# Tuning a minibinder against a bacterial carbonic anhydrase

The starting design is a 74-residue minibinder that lays its first and third helices against a mostly helical patch of its target, a bacterial carbonic anhydrase.

The target: MEQQEFVTVINCMDGRVQEPVIQWMKDRYNAKYVDSVTEAGPNKVLLSNNQNKIDSILERVRVSTDKHGSTVLAIAGHYDCAGHAVDGELKKARIRESIELISTWGLDVEIIGLYVNDQWQVEVVDGRARPLQAKAQ

The starting binder: SPPPQTAAEDEAEHMSNLRAILSRMHEEMEREARRSGRAGEVPTAAEYAEEEEKLSDAEFREYFFRRLRELRQQ

Backbone model:
Amino acid sequence: MEQQEFVTVINCMDGRVQEPVIQWMKDRYNAKYVDSVTEAGPNKVLLSNNQNKIDSILERVRVSTDKHGSTVLAIAGHYDCAGHAVDGELKKARIRESIELISTWGLDVEIIGLYVNDQWQVEVVDGRARPLQAKAQ
Amino acid sequence: SPPPQTAAEDEAEHMSNLRAILSRMHEEMEREARRSGRAGEVPTAAEYAEEEEKLSDAEFREYFFRRLRELRQQ
């Protein structure tokens, strides 16, 4: 895979989650840098009725896609203290919902969901790949 | 400070938020149609809301994903 300069993640501010996600994205996309847009609960914020917070996230994502040329946008969620398997499946469902919402933003990016489990490992939650139009049409 | 929400209260709030998100998207579509002289070419936000309120939360969740996919294709 060719090295990419920048990729983008909407991630939790929790530092225990940031490092595994950053490393996973560097490895997966052969990326030099990962732009991180952080929230205290990114999926809950994206799926909230608070348009001001959602607009703030999109504005920061657009810096990465428009100025840094990122063509990959990940949305991450993680295991909470509760640690139940049911809670984990609910968190993955919220990530899937976030993917669908992000897909309406009109960004020319591959969108992928990431779940950090109770072993601090990154699991892919069915990404929404968009064909990259790298070749001239 | 208020007590933590139960799982059922959290889910109800979540579903209320999804309904509000889609309602806002339909309002934006209606405004855009009106600005571009195409009023009447798409259902109004009120017409969407009338049908959507008939759906249970489980039905609405499936509808929400389907509707977002349709909107993305436009």
């Amino acid at each position: 895979m060719e090295q990419q300069e920048f990729v983008t993640v909407i991630n939790c501010m929790d530092g225990r989650v940031q490092e595994p996600v950053i490393q996973w994205m560097k490895d997966r996309y052969n990326a030099k840098y990962v732009d991180s847009v952080t929230e205290a609960g990114p999926n809950k914020v994206l799926l909230s009725n608070n348009q001001n917070k959602i607009d703030s996230i999109l504005e920061r994502v657009r810096v990465s896609t428009d100025k840094h040329g990122s063509t990959v946008l990940a949305i991450a969620g993680h295991y909470d203290c509760a640690g139940h398997a049911v809670d984990g499946e609910l968190k993955k469902a919220r990530i899937r919902e976030s993917i669908e919402l992000i897909s309406t933003w009109g960004l020319d990016v591959e969108i992928i969901g990431l779940y950090v489990n109770d072993q601090w490992q990154v699991e892919v939650v069915d990404g929404r790949a968009r064909p990259l139009q790298a070749k001239a049409q | 400070s208020p007590p933590p929400q139960t799982a059922a209260e959290d889910e109800a709030e979540h579903m209320s938020n999804l309904r509000a998100i889609l309602s806002r998207m339909h309002e934006e579509m209606e405004r855009e149609a009106r600005r571009s002289g195409r009023a009447g070419e798409v259902p109004t936000a009120a017409e969407y809301a009338e049908e959507e309120e008939k759906l249970s939360d489980a039905e609405f969740r499936e509808y929400f994903f389907r509707r977002l996919r349709e909107l993305r294709q436009q």

On the binder's helix 1, D10 forms salt bridges with target K44 and R94, and E11 also pairs with R94. H14 rests against target L47 and R94 while hydrogen bonding to R94 and E97. Further along, N17, A20, I21 and R24 follow the target's L47 to N49 stretch, and M25 meets target T104.

On helix 3, R61 pairs with target E97, while F65 and L68 together cover target E97, E100 and T104. R72 reaches target E100 and S103, close to the target's positively charged R128.

All structures and outcomes here are computed predictions, and real binding may differ. Each trial mutates the best design so far, the incumbent, and is judged against it.

## 1. H14W/A20L

Would ordering H14W/A20L get you a better binder? No, the prediction is a far worse one.

Both helix 1 side chains grow: H14 beside target L47, R94 and E97, and A20 beside target N49. The variant has no reliable pose, so its contacts are unknown. Tryptophan may be too bulky for the histidine's place, but the leucine could contribute too.

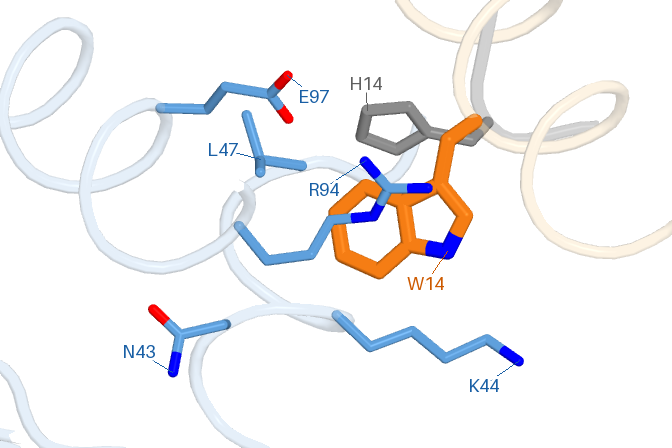
H14W beside target L47, R94 and E97, with the old side chain gray, the new one orange and target residues blue. In every panel, a dashed line is a polar contact in that particular model; the text goes by what most predictions agree on, which may be fewer bonds.

## 2. I21L/R72A

Would I21L/R72A help or hurt the interaction? It is predicted to help, and it becomes the incumbent.

Leucine at 21 keeps the contact with target L47. Alanine at 72 gives up a salt bridge to target E100 and a hydrogen bond to S103, but nestles against S103 and T104 and removes a positive charge near R128. Meanwhile, binder R69 takes over the E100 pairing and binder L18 reaches target L47. Either mutation could be behind the gain.

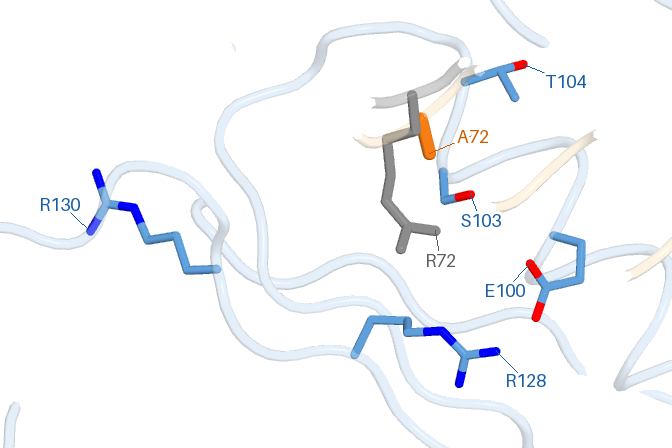
R72A with target E100, S103, T104 and R128.

## 3. A20G/R61K

What does A20G/R61K do to recognition of the target? Predicted recognition is about the same, so the incumbent stays.

Glycine at 20 loses most of alanine's contact with target N49. On helix 3, R61 by now only grazes target E97, whereas lysine forms a salt bridge there but sits near the positive R94. These small gains and losses may cancel.

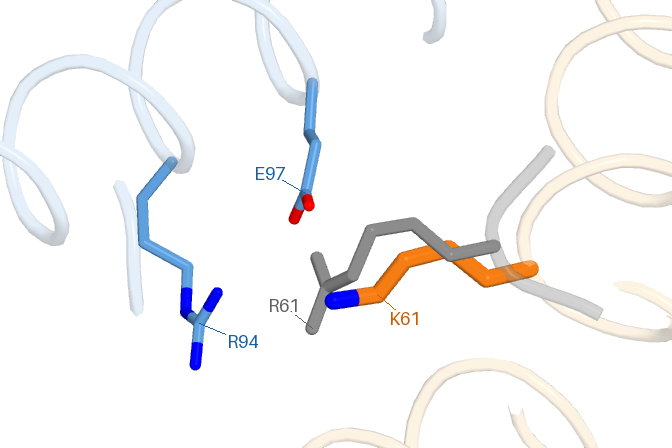
R61K with target R94 and E97.

## 4. L21P/R61Q

What affinity change is expected for L21P/R61Q? A large predicted decrease.

L21 lies against target L47 and R61 brushes target E97, but the variant cannot be placed with confidence. Proline is the likelier culprit, since it lacks the backbone NH that a helix needs for hydrogen bonding. The glutamine's share is not isolated.

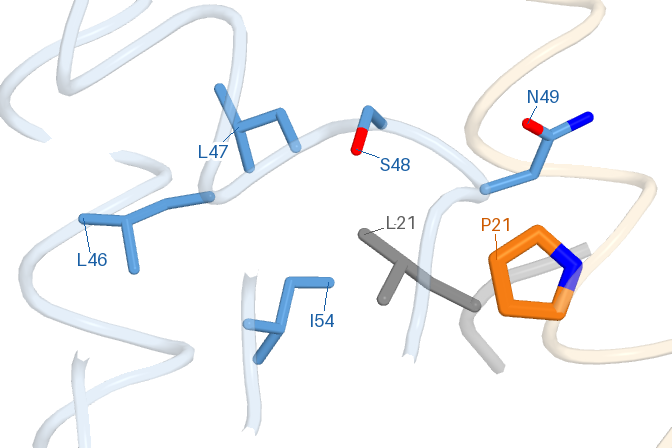
L21P with target L46, L47, N49 and I54.

## 5. N17Y/R69E

Plainly, does N17Y/R69E help or harm binding? It is predicted to do great harm.

In the incumbent, N17 touches target S48 and R69 pairs with target E100. No dependable pose emerges for the variant. Tyrosine may crowd the target's loop, and glutamate would face an acidic E100 with a negative charge of its own.

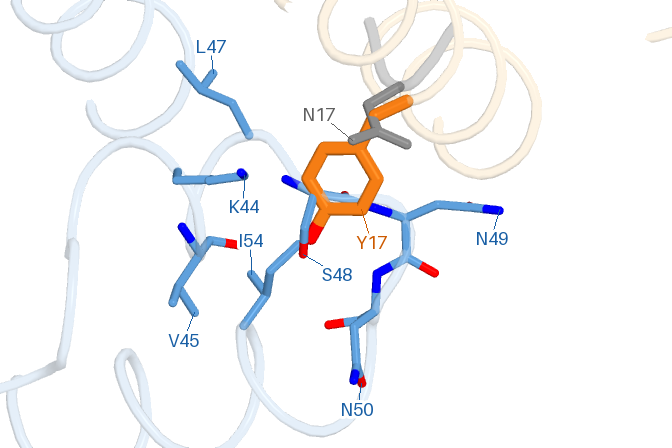
N17Y, laid onto the earlier design's pose, with target L47, S48 and N49.

## 6. Q5R/S56D

Is Q5R/S56D a stronger binder than the incumbent? Yes, it is predicted to be stronger, and both mutations carry forward.

Both positions lie in binder loops and make no steady target contact before or after. Elsewhere, binder D10 loses its salt bridge to target R94, and A20 leaves target N49. The contacts do not explain this gain.

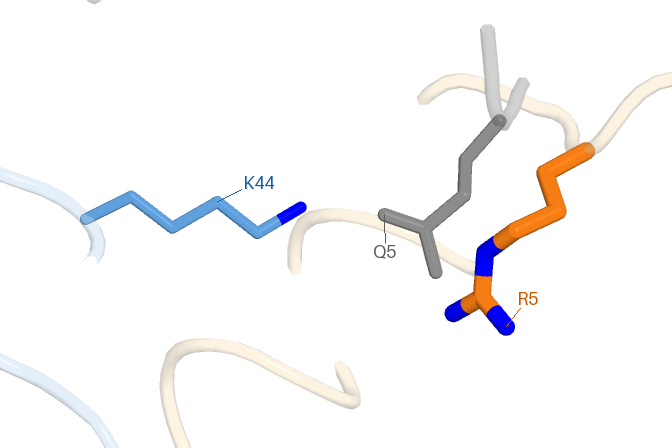
Q5R with target K44.

## 7. H14Y/L18F

Would H14Y/L18F be a better binder to order? No, it is predicted to be about equivalent, and the incumbent stays.

Tyrosine at 14 still lies against target L47 and R94 but lacks histidine's hydrogen bonds to R94 and E97. Phenylalanine at 18 keeps leucine's contact with L47. Binder D10 regains target R94, perhaps offsetting the lost bonds. Helix 1 appears to tolerate this pair of rings without profiting from them.

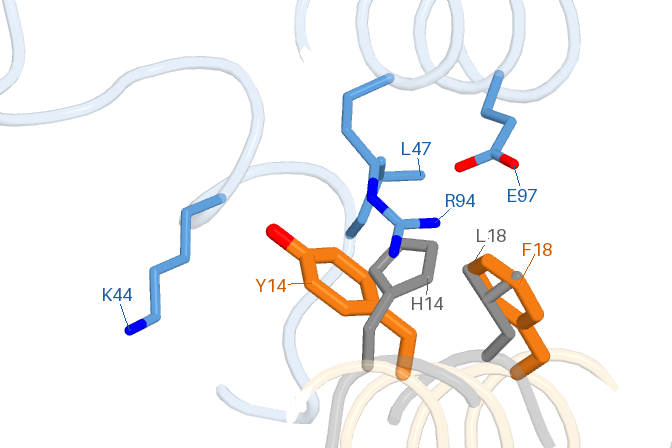
H14Y and L18F with target L47, R94 and E97.

## 8. R24Q/R69K

Would R24Q/R69K help or hurt at the interface? It is expected to hurt.

Binder R24 hydrogen bonds to the target's S48 backbone, N49 and Q51, while the shorter glutamine hardly reaches the last two. Lysine at 69 stays against target E100 but loses the salt bridge. Binder L21 also slips off target L47. Arginine's reach and multiple hydrogen bond donors probably matter at one or both positions.

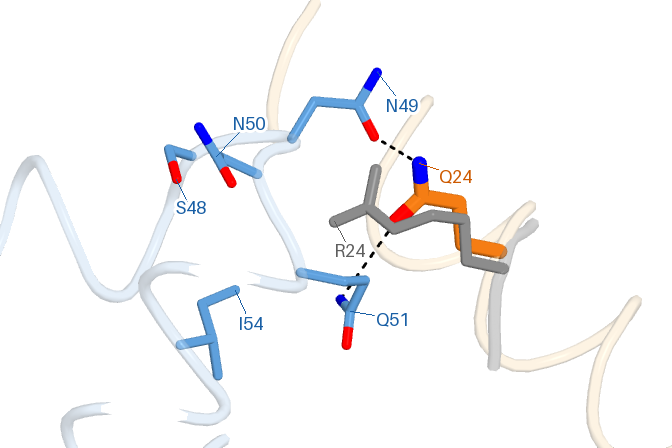
R24Q with target S48, N49 and Q51.

## 9. H14W/N17H

How does H14W/N17H affect recognition of the target? Predicted recognition is severely compromised.

These neighbors on helix 1 normally meet target L47, S48, R94 and E97, and the variant finds no convincing placement. H14W has now fared this way with two different partners. That casts suspicion on tryptophan's double ring, especially as tyrosine's single ring is accommodated.

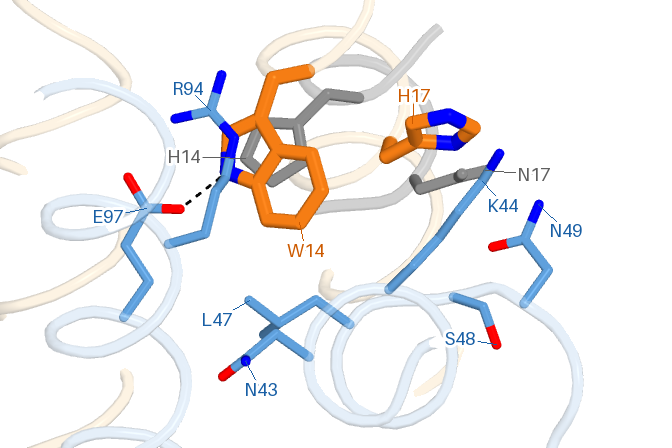
H14W and N17H with target L47, S48, R94 and E97.

## 10. L21I/E51V

How is affinity expected to change with L21I/E51V? The computed affinity falls sharply.

In the incumbent, L21 spans target L47 and L101. Isoleucine touches L47 and N49 instead, the pose shifts, and binder L18 loses L47. Branching nearer the backbone may fit this spot less well. Binder position 51, on helix 2, has no steady target contact as either residue, so any effect of the valine is probably indirect.

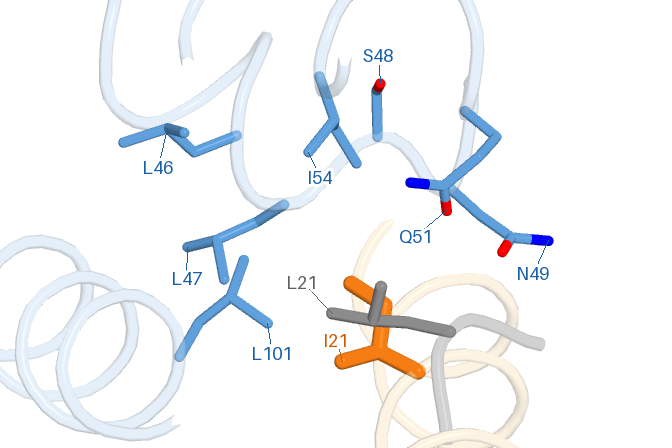
L21I with target L47, N49 and L101.

## 11. E11Q/F65L

Put simply, does E11Q/F65L help or harm binding? It is predicted to help a great deal, and it becomes the incumbent.

Glutamine at 11 turns a salt bridge with target R94 into a hydrogen bond. On helix 3, leucine at 65 keeps target E97 and E100 but lets go of R96.

Binder H14 loses its hydrogen bond to target R94, while D10 regains its salt bridge there. New hydrogen bonds join binder N17 to target N49, and binder R61 to the target's A93 backbone. The smaller leucine may let the helices settle better, or the neutral glutamine may free R94 for D10. This trial cannot separate the two.

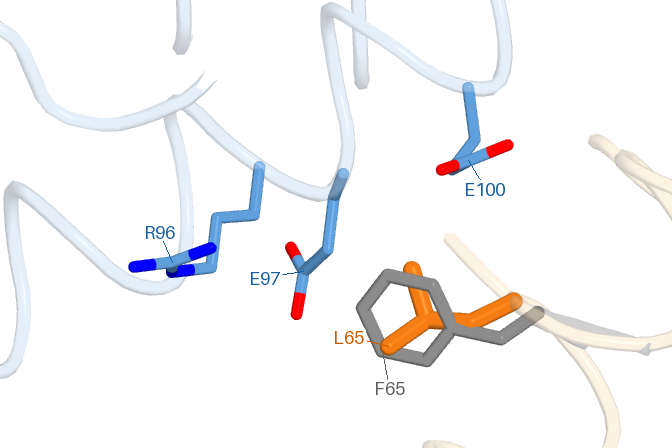
F65L with target R96, E97 and E100.

## 12. Q11I/R24S

Does Q11I/R24S bind more strongly than the incumbent? No, it is modelled as weaker.

Isoleucine at 11 exchanges the hydrogen bond to target R94 for contact with L90. Serine at 24 bonds to target N49 but misses S48 and Q51, and the new hydrogen bonds from binder N17 and R61 disappear. The added nonpolar contact apparently cannot make up for the polar losses.

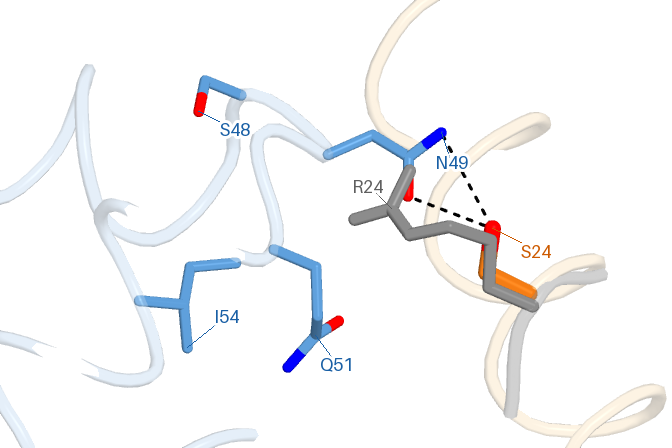
R24S with target S48, N49 and Q51.

## 13. L68Y/L71H

Would ordering L68Y/L71H improve on the incumbent? No, it is expected to be a worse binder.

On helix 3, tyrosine at 68 meets the same target residues as leucine: E100, L101 and T104. Histidine at 71 firms up a marginal contact with T104. Over on helix 1, however, N17 and R24 each lose a hydrogen bond to the target's S48 and N49 loop. Extra bulk under one helix may unseat the other.

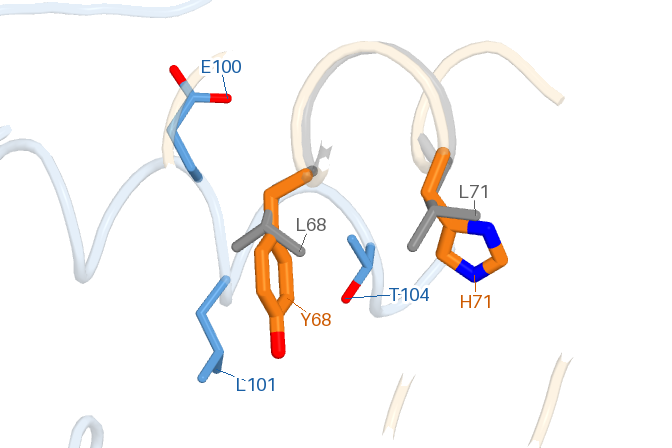
L68Y and L71H with target E100, L101 and T104.

## 14. L65V/A72R

Does L65V/A72R help or hurt the interaction? The prediction is that it hurts.

The shorter valine at 65 keeps target E100 but loses E97. Arginine at 72 touches target S103, gives up T104 and returns a positive charge to the vicinity of R128, this time without a salt bridge to E100. Either change could be costly, and new salt bridges from binder D10 and E13 to target K44 do not appear to compensate.

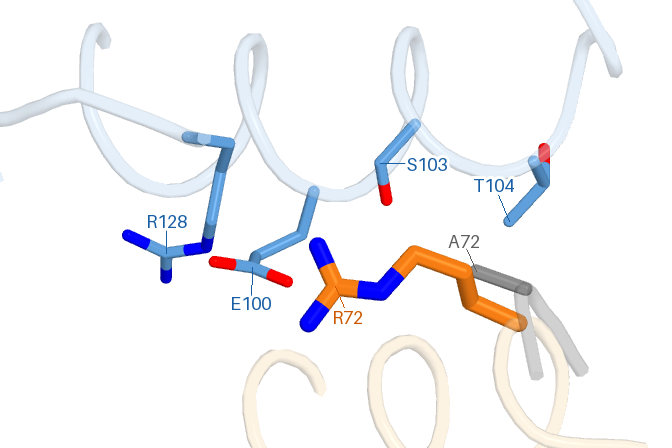
A72R with target E100, S103, T104 and R128.

## 15. Q11E/L21I

What happens to target recognition with Q11E/L21I? It is predicted to weaken.

Glutamate at 11 restores the salt bridge to target R94. Isoleucine at 21 again trades target L101 for N49, and binder N17 and R24 lose hydrogen bonds to the target loop. The echo of trial 10 suggests that leucine's shape suits position 21 better, although isoleucine is not tested alone.

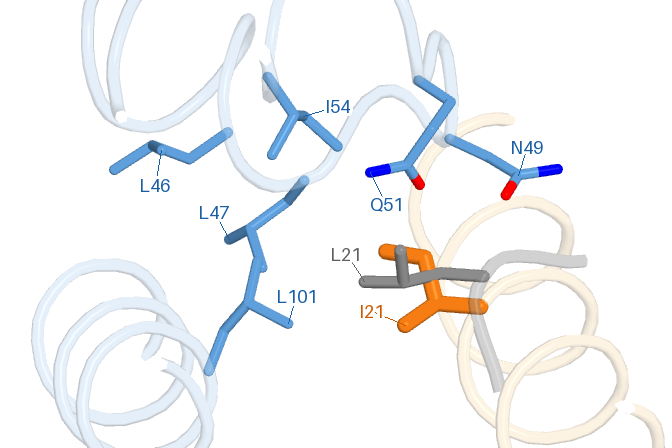
L21I with target L47, N49, I54 and L101.

## 16. L21W/L65D

What is the expected affinity change for L21W/L65D? A steep drop in predicted affinity.

The mutations replace one leucine facing target L47 and L101 and another facing target E97 and E100, and no trustworthy pose results. Tryptophan may overfill the first site, while aspartate would put a negative charge beside two glutamates at the second.

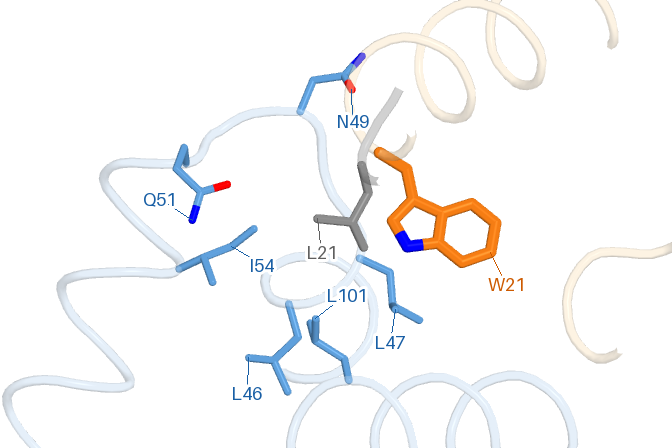
L21W, laid onto the earlier design's pose, with target L47, I54 and L101.

## 17. M25I/L68Q

In plain terms, does M25I/L68Q help or harm binding? It harms predicted binding.

Binder M25 reaches from helix 1 to target L101 and T104, whereas isoleucine only skims L101. Glutamine at 68 keeps leucine's target neighbors but brings a polar amide next to L101. Both changes plausibly weaken the nonpolar cover over this patch. Binder N17 also loses its bond to target N49.

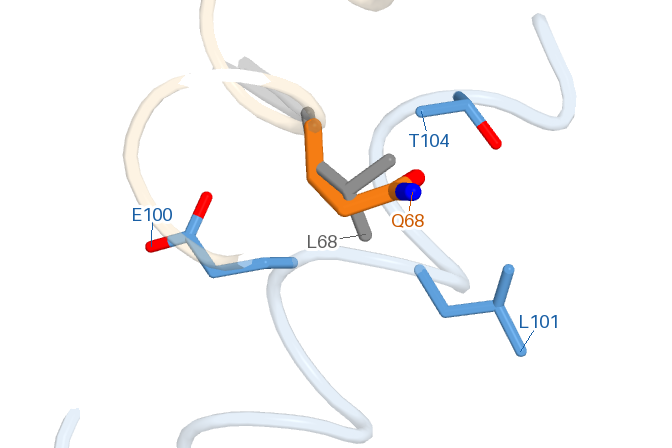
L68Q with target E100, L101 and T104.

## 18. N17Y/F64L

Is N17Y/F64L a stronger binder than the incumbent? No, it is predicted to be far weaker.

N17 fits against target S48 and bonds to N49, while F64 on helix 3 scarcely meets target E97. As with N17Y in trial 5, the variant's placement is uncertain. Crowding at the target loop would explain both results, though F64 might also support the binder's own fold.

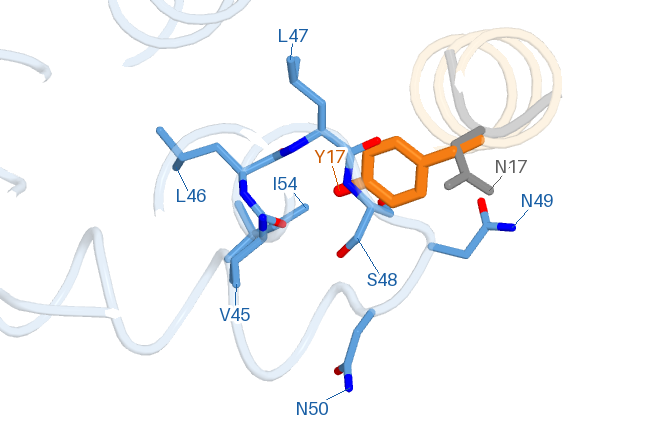
N17Y, laid onto the earlier design's pose, with target S48, N49 and N50.

## 19. N17R/L65V

Would ordering N17R/L65V give you a better binder? No, the computed result is far worse.

Arginine at 17 still touches target S48, but loses the bond to N49 and brings its charge near the positive K44. Valine at 65 again misses target E97, and binder R61 loses its bond to target A93. Charge repulsion and thinner packing may both contribute.

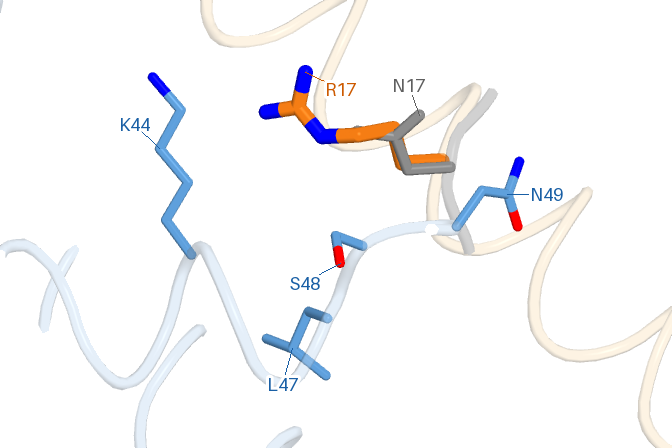
N17R with target K44, S48 and N49.

## What this target wants from a binder

The best design is the one from trial 11. It carries Q5R/E11Q/I21L/S56D/F65L/R72A, has a confidently modelled interface, and is predicted to bind far better than the start.

Its sequence: SPPPRTAAEDQAEHMSNLRALLSRMHEEMEREARRSGRAGEVPTAAEYAEEEEKLDDAEFREYFLRRLRELAQQ

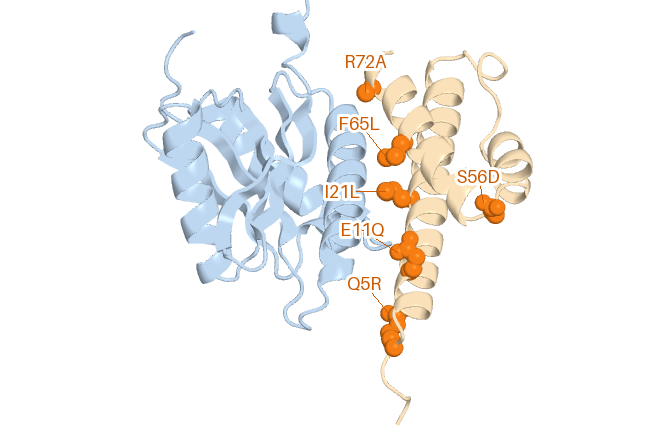
The final complex, with the target pale blue, the binder pale orange and side chains that differ from the start as orange spheres.

Because the mutations come in pairs, preferences at single positions are inferences. The predictions favor medium-sized nonpolar side chains at the center: binder L18, L21, M25 and L68 over target L47, L101 and T104, and binder L65 against target E97 and E100. A small residue at binder position 72 suits the edge by target S103 and T104.

Around that center, they favor well-placed polar groups. Binder D10, Q11 and H14 gather around target R94, with tyrosine apparently tolerated at 14. A compact N17 and a long R24 hold the target's S48 and N49 loop, and binder R61 and R69 pair with target E97 and E100. The binder's loop residues R5 and D56 are favored together, for reasons the contacts leave unclear.

On the binder, the predictions argue against tryptophan at 14, large residues at 17, and proline, tryptophan or isoleucine at 21. They also disfavor shortening R24, valine or aspartate at 65, bulky or polar replacements for L68, a negative charge at 69, and a positive charge at 72 beside target R128.